The target was a TetR family transcriptional regulator C-terminal domain-containing protein from Streptomyces.

Target sequence: GTDVTMLAAEGLSATERLRAHFAAQASRTSTTGVEYGCLLMTMASEGPTVGDEVGDVVRRSLAAWVGVLAPVIEEGQRSGEITSQEPASDLAAFLIDAFEGAGLRGKATRDEDAAMRSLGLALNAIKA

Starting minibinder: PSKVDVMILEYLMNVPAKNYKKYAKITVEALKKDDEEAAEILIEPAKEDDEEVAEEIEKILNQ

This is the structural model for those sequences.
């Protein structure tokens, strides 16, 4: 898919690929309406009310997301562009939290730029 | 992650949460299938609800 293929894009640094990955997702949210929000996080928050099998989908999907982001973060750590020494999987989860948490806030405040603004701050924090 | 895991992840990242219980059930069924069947299961219901959403999903899953 398009979002995951951005993580392997030729000619871009690790942080540029991470930014492009999240930007593609944010662009579609702006097009389809910020008022509905992210399906994955809606399923995550409503898990008990929709059943155990939905919980399995959510757990696997979040693990998969960390799994595709972590290798890119490791590349950045090896190259020196990401100076944080935290485990790459923890940094991946941190980026997801910043993006999705601000995305949720943006849904409530009708701020379609919130997710990418917070993602950018998180990227700056791990590059420091 | 498996190809199906990535396919479902991209689906969940890009489909609006409108009617989320329907789409949640669809992803549960897709996870039980191989790559081709999963793609079909994810795309067909969206065509019934919103052709623009279905077209976007189709573009994402066919790359």
């Amino acid at each position: 898919g398009t979002d995951v293929t951005m993580l392997a894009a030729e000619g871009l640094s690790a942080t540029e690929r991470l930014r492009a990955h999240f930007a593609a997702q944010a662009s579609r949210t702006s097009t389809t309406g910020v008022e509905y929000g992210c399906l994955l996080m809606t399923m995550a928050s409503e898990g008990p009310t929709v059943g155990d099998e939905v919980g399995d989908v959510v757990r696997r999907s979040l693990a998969a997301w960390v799994g595709v982001l972590a290798p890119v973060i490791e590349e950045g750590q090896r190259s020196g562009e990401i100076t944080s020494q935290e485990p790459a999987s923890d940094l991946a989860a941190f980026l997801i939290d910043a993006f999705e948490g601000a995305g949720l806030r943006g849904k409530a405040t009708r701020d379609e730029d919130a997710a990418m603004r917070s993602l950018g701050l998180a990227l700056n924090a791990i590059k420091a | 992650p498996s190809k199906v895991d990535v396919m479902i992840l991209e689906y969940l990242m890009n489909v609006p949460a409108k009617n989320y219980k329907k789409y949640a059930k669809i992803t549960v069924e897709a996870l039980k299938k191989d790559d081709e069947e999963a793609a079909e299961i994810l795309i067909e219901p969206a065509k019934e609800d919103d052709e623009e959403v279905a077209e976007e999903i189709e573009k994402i899953l066919n790359q």

All the structures and binding effects that follow were predicted by computer, not measured.

## Design 1: D5→M

Binder D5, in helix 1, formed a salt bridge with target R60. The D5→M variant showed greatly reduced predicted binding, with no reliable placement on the target. Methionine has no charge to offer arginine, so that pairing probably mattered.

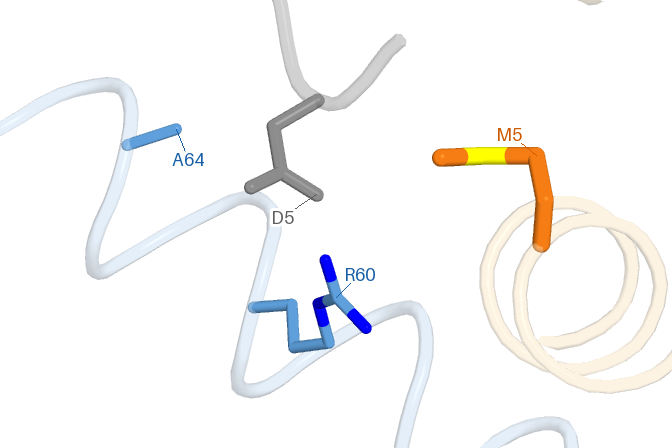
D5→M overlaid on the parent pose near target R60 and A64, with the old side chain gray, the new one orange and target residues blue. Only one of the repeated predictions is pictured each time, with dashes for its possible hydrogen bonds; a bond that most other predictions lack is treated as absent in the text.

## Design 2: T27→I

Binder T27, in helix 2, grazed target M43 and V57. Scoring T27→I suggested essentially unchanged binding. Isoleucine settled against V57, but contacts shifted elsewhere, perhaps offsetting any benefit. The parent sequence stayed.

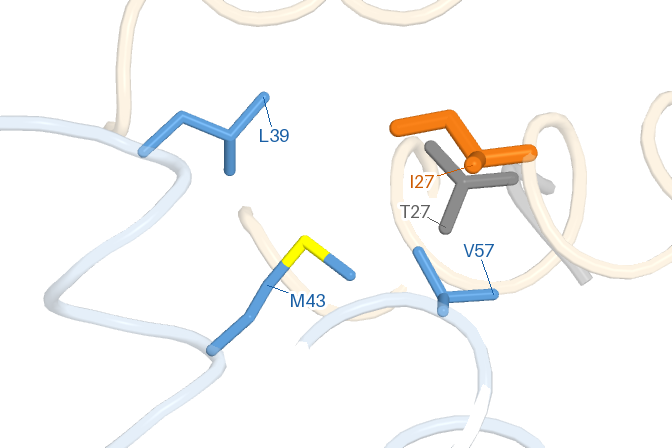
T27→I with target L39, M43 and V57.

## Design 3: A17→M/L31→E

Binder loop residue A17 touched target T42 and made a backbone hydrogen bond with G37, while L31, in helix 2, lay against target V57 and R60. A17→M/L31→E made predicted binding weaker. Methionine moved the backbone bond to target E35, and glutamate gained a salt bridge with R60. Lost helix 1 contacts may have outweighed that, though neither swap could be blamed alone.

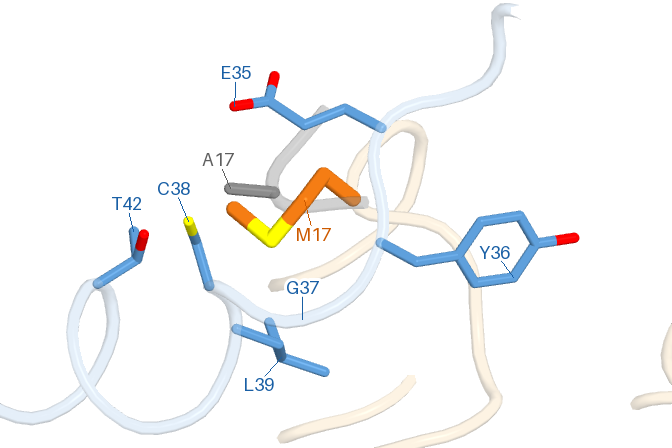
A17→M with target E35, Y36, G37, C38, L39 and T42.

## Design 4: L9→K/N14→D

In binder helix 1, L9 rested on target S61, A64 and W65, and N14 hydrogen-bonded to target D3 and R28. The L9→K/N14→D variant showed sharply reduced predicted binding and no dependable pose. Either burying lysine or placing aspartate beside the acidic D3 could have been responsible.

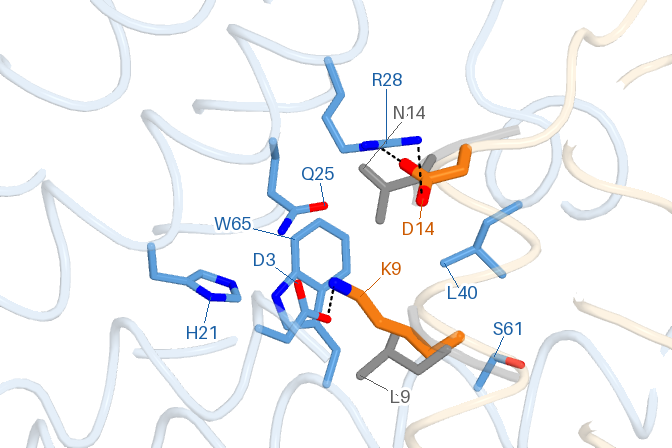
L9→K/N14→D with target D3, H21, Q25, R28, L40, S61 and W65.

## Design 5: V15→S

Binder V15, in the loop after helix 1, leaned on target L39. Scoring V15→S suggested far poorer binding, and the complex could not be modelled convincingly. Small, polar serine presumably could not replace valine's hydrophobic contact.

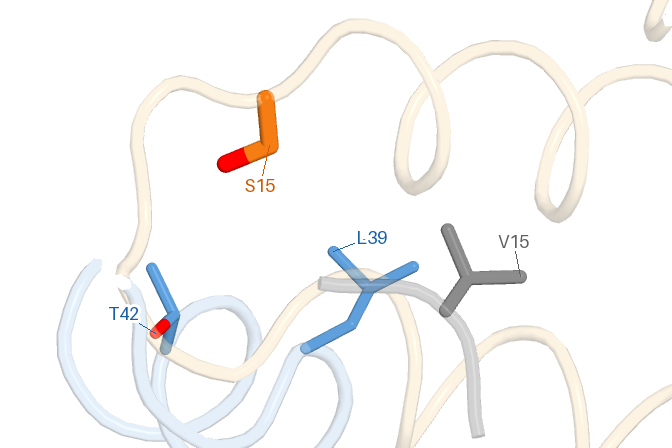
V15→S overlaid on the parent pose, with target L39 and T42.

## Design 6: L9→W

Binder L9, lying against target S61, A64 and W65, now changed alone. L9→W made predicted binding little different. Tryptophan kept S61 and W65, left A64 and reached target D3, H21 and V68. The site apparently had room for a large ring without rewarding it, and leucine stayed.

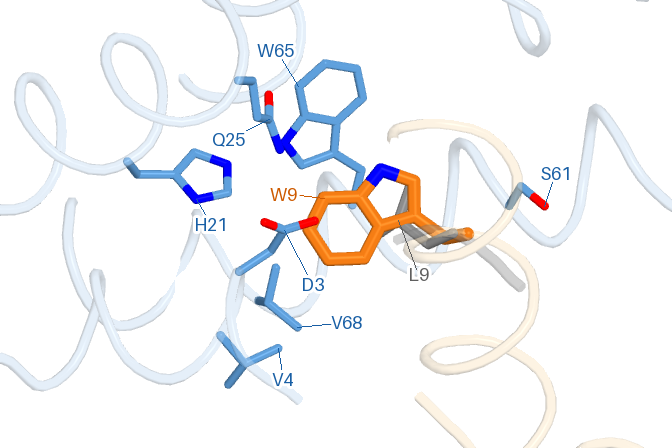
L9→W with target D3, V4, H21, Q25, S61, W65 and V68.

## Design 7: Y20→R

Binder Y20, in helix 2, covered target T42 and E46. The Y20→R variant showed much reduced predicted binding, leaving its position uncertain. Although arginine could in principle pair with E46, tyrosine's flat ring seemed to suit this surface better.

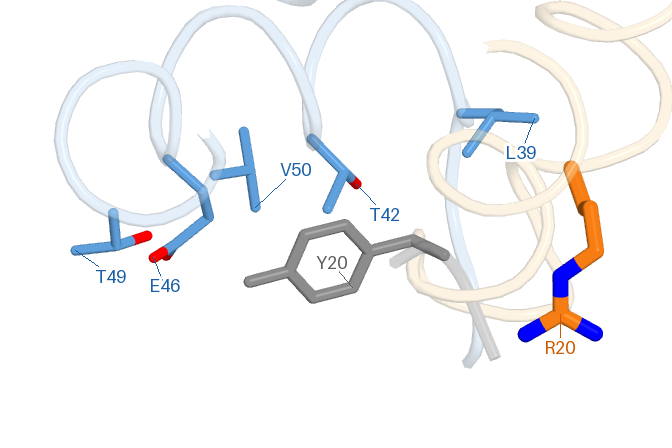
Y20→R overlaid on the parent pose, with target L39, T42, E46, T49 and V50.

## Design 8: E10→I

Binder E10, in helix 1, hydrogen-bonded to the backbone of target G1, D3 and V4, and touched G1 and V4. Scoring E10→I suggested better binding. Isoleucine kept only the V4 contact, while binder E52 gained a salt bridge with target R28. Hydrophobic packing may have been worth more than hydrogen bonds to a chain end. This became the parent sequence.

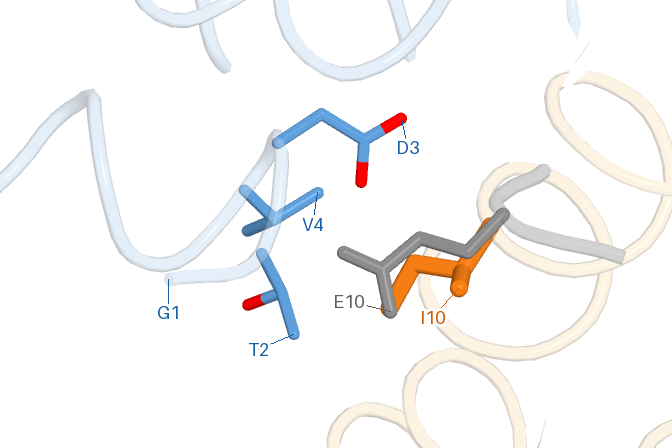
E10→I with target G1, T2, D3 and V4.

## Design 9: V6→L/L12→K

In binder helix 1, V6 brushed target V68, while L12 nestled against target L39, L40 and M43 and shared a backbone hydrogen bond with L40. V6→L/L12→K made predicted binding much weaker, with no trustworthy pose. A charge in that hydrophobic patch was the likelier cause, although the swaps were not separated.

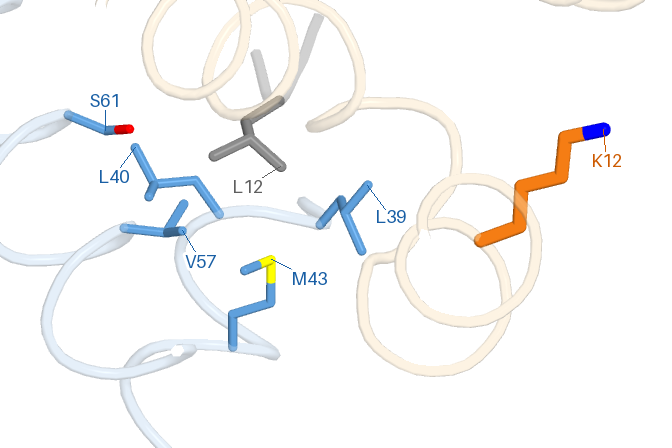
L12→K overlaid on the parent pose, with target L39, L40, M43, V57 and S61.

## Design 10: V15→H/L31→W

Binder V15 contacted target L39, and binder L31 contacted target D56, V57 and R60. The V15→H/L31→W variant showed greatly reduced predicted binding and no clear docking position. Losing valine again may have sufficed, but the bulky tryptophan could also have interfered.

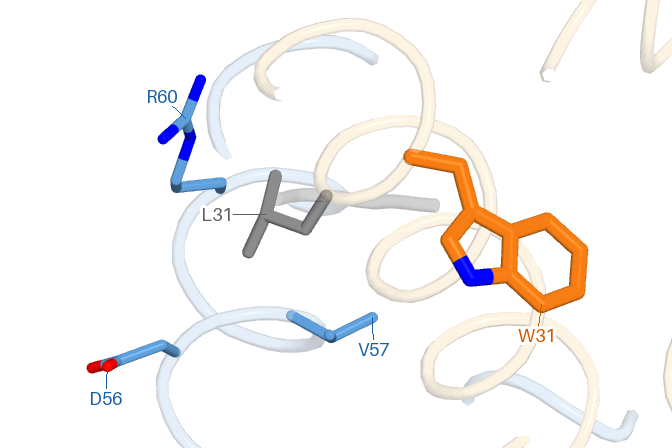
L31→W overlaid on the parent pose, with target D56, V57 and R60.

## Design 11: Y23→H/L31→A

In binder helix 2, Y23 touched target L39, and L31 sat against target D56, V57 and R60. Scoring Y23→H/L31→A suggested far better binding. Histidine kept L39, binder Y11 joined it there, and alanine gave up leucine's packing while its backbone hydrogen-bonded to R60. Smaller side chains may have let the helix seat better, though the credit belonged to the pair. Both joined E10→I in the parent sequence.

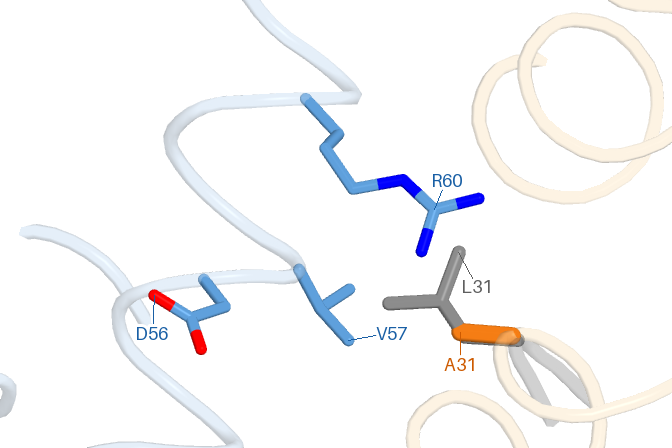
L31→A with target D56, V57 and R60.

## Design 12: D5→F/H23→F

Binder D5 lay against target R60 in a salt bridge, and binder H23 touched target L39. D5→F/H23→F made predicted binding far weaker. F23 still met L39, and F5 contacted target V57 and R60, but the salt bridge was gone. That echoed D5→M, although a cost at position 23 remained possible.

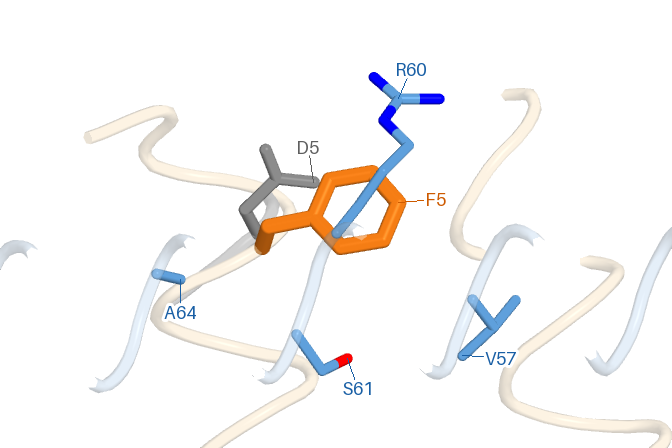
D5→F with target V57, R60, S61 and A64.

## Design 13: L12→V

Binder L12 filled the patch formed by target L39, L40 and M43. The L12→V variant showed roughly unchanged predicted binding. Valine retained those contacts and the backbone bond to L40, so a smaller hydrophobic residue seemed sufficient. The parent sequence kept leucine.

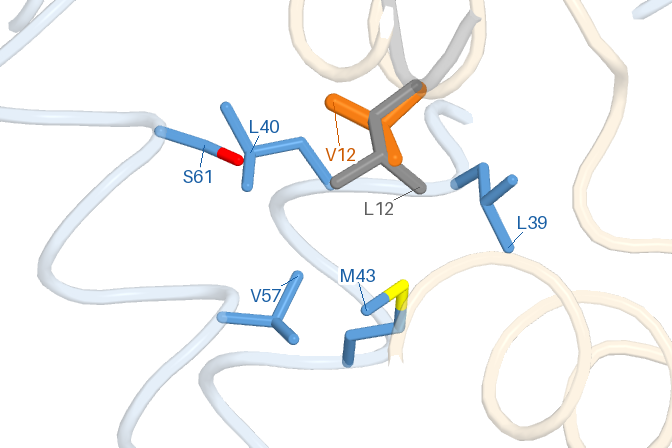
L12→V with target L39, L40, M43, V57 and S61.

## Design 14: L9→I

Binder L9 still met target S61, A64 and W65. Scoring L9→I suggested poorer binding. Isoleucine lost A64, and binder D5 no longer packed against target R60. Tryptophan had left A64 without penalty but reached other residues, whereas isoleucine, branching close to the backbone, gained nothing, which may explain the difference.

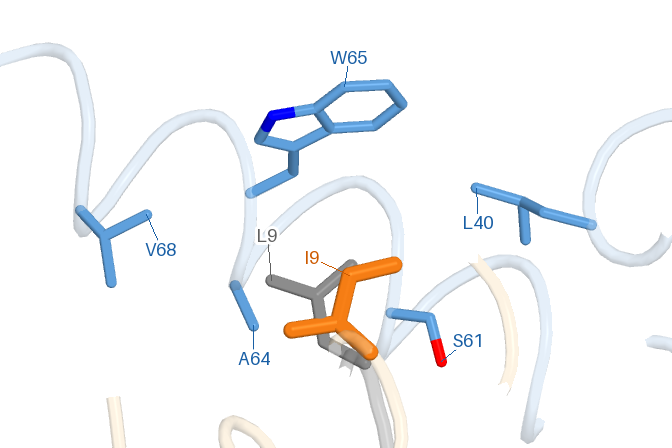
L9→I with target L40, S61, A64, W65 and V68.

## Design 15: K18→M

Binder K18, in the loop before helix 2, rested on target Y36. K18→M made predicted binding hardly any different. Methionine found no lasting partner, suggesting that the Y36 contact contributed little. The swap was not kept.

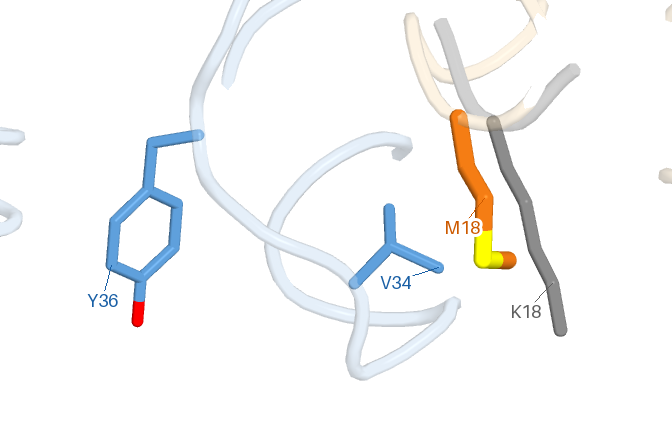
K18→M with target V34 and Y36.

## Design 16: L12→W/D50→Y

Binder L12 adjoined target L39, L40 and M43, and binder loop residue D50 formed a salt bridge with target R28. The L12→W/D50→Y variant showed severely reduced predicted binding. Tryptophan extended to target V57 and S61, but Y50 made no stable contact, and binder Y20 left target T42 and E46. Crowding, the missing salt bridge or both could have been the cause.

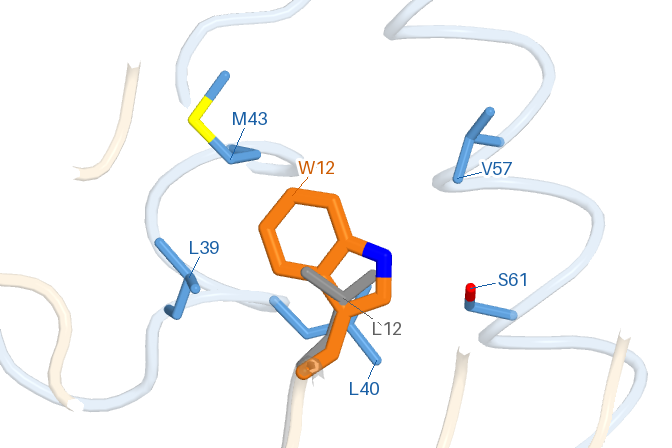
L12→W with target L39, L40, M43, V57 and S61.

## Design 17: V4→W/L9→Y

In binder helix 1, V4 skimmed target R60, and L9 pressed on target S61, A64 and W65. Scoring V4→W/L9→Y suggested much poorer binding. W4 had no consistent partner, while Y9 hydrogen-bonded to target D3, Q25 and W65, and binder M13 lost target H21. Since tryptophan had fitted at position 9, tyrosine's hydroxyl seemed a likelier problem than its size, but V4→W could not be cleared.

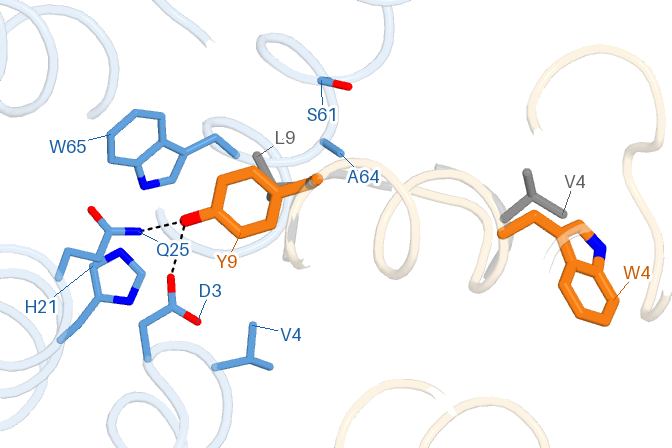
V4→W/L9→Y with target D3, V4, H21, Q25, S61, A64 and W65.

## What the target wanted

The best sequence was design 11, carrying E10→I/Y23→H/L31→A, and it was predicted to bind far better than the starting minibinder.

Final sequence: PSKVDVMILIYLMNVPAKNYKKHAKITVEAAKKDDEEAAEILIEPAKEDDEEVAEEIEKILNQ

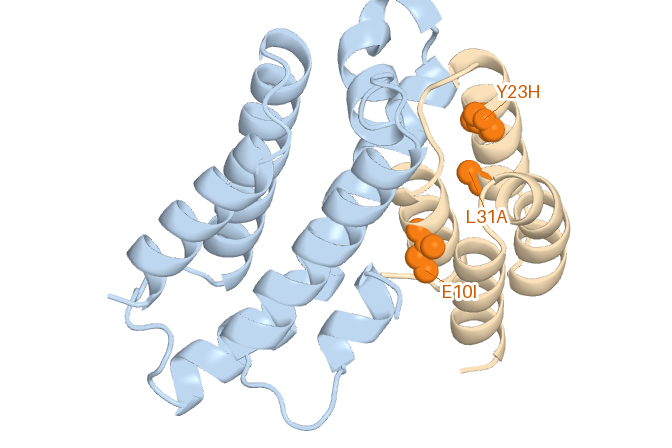
The final complex, with the target pale blue, the binder pale orange and the changed side chains as orange spheres.

The predictions favored a hydrophobic center: leucine or tryptophan at binder position 9 against target W65, leucine or valine at 12 against target L39, L40 and M43, valine at 15 on L39, and isoleucine at 10 on target V4. Around it, they favored aspartate at 5 for target R60, tyrosine at 20 over target T42 and E46, and the smaller pair of H23 and A31. Binder M13, N14, V28, K32, D50 and E52 also held modelled contacts, but none was tested alone. Positions 18 and 27 tolerated the swaps tried.

The predictions argued against removing the charge at 5, or introducing isoleucine at 9, serine at 15 or arginine at 20. Less certainly, because these came in pairs, they discouraged lysine at 9 or 12, tyrosine at 9, and tryptophan at 12 or 31. Extra hydrogen bonds and salt bridges did not by themselves ensure better predicted binding.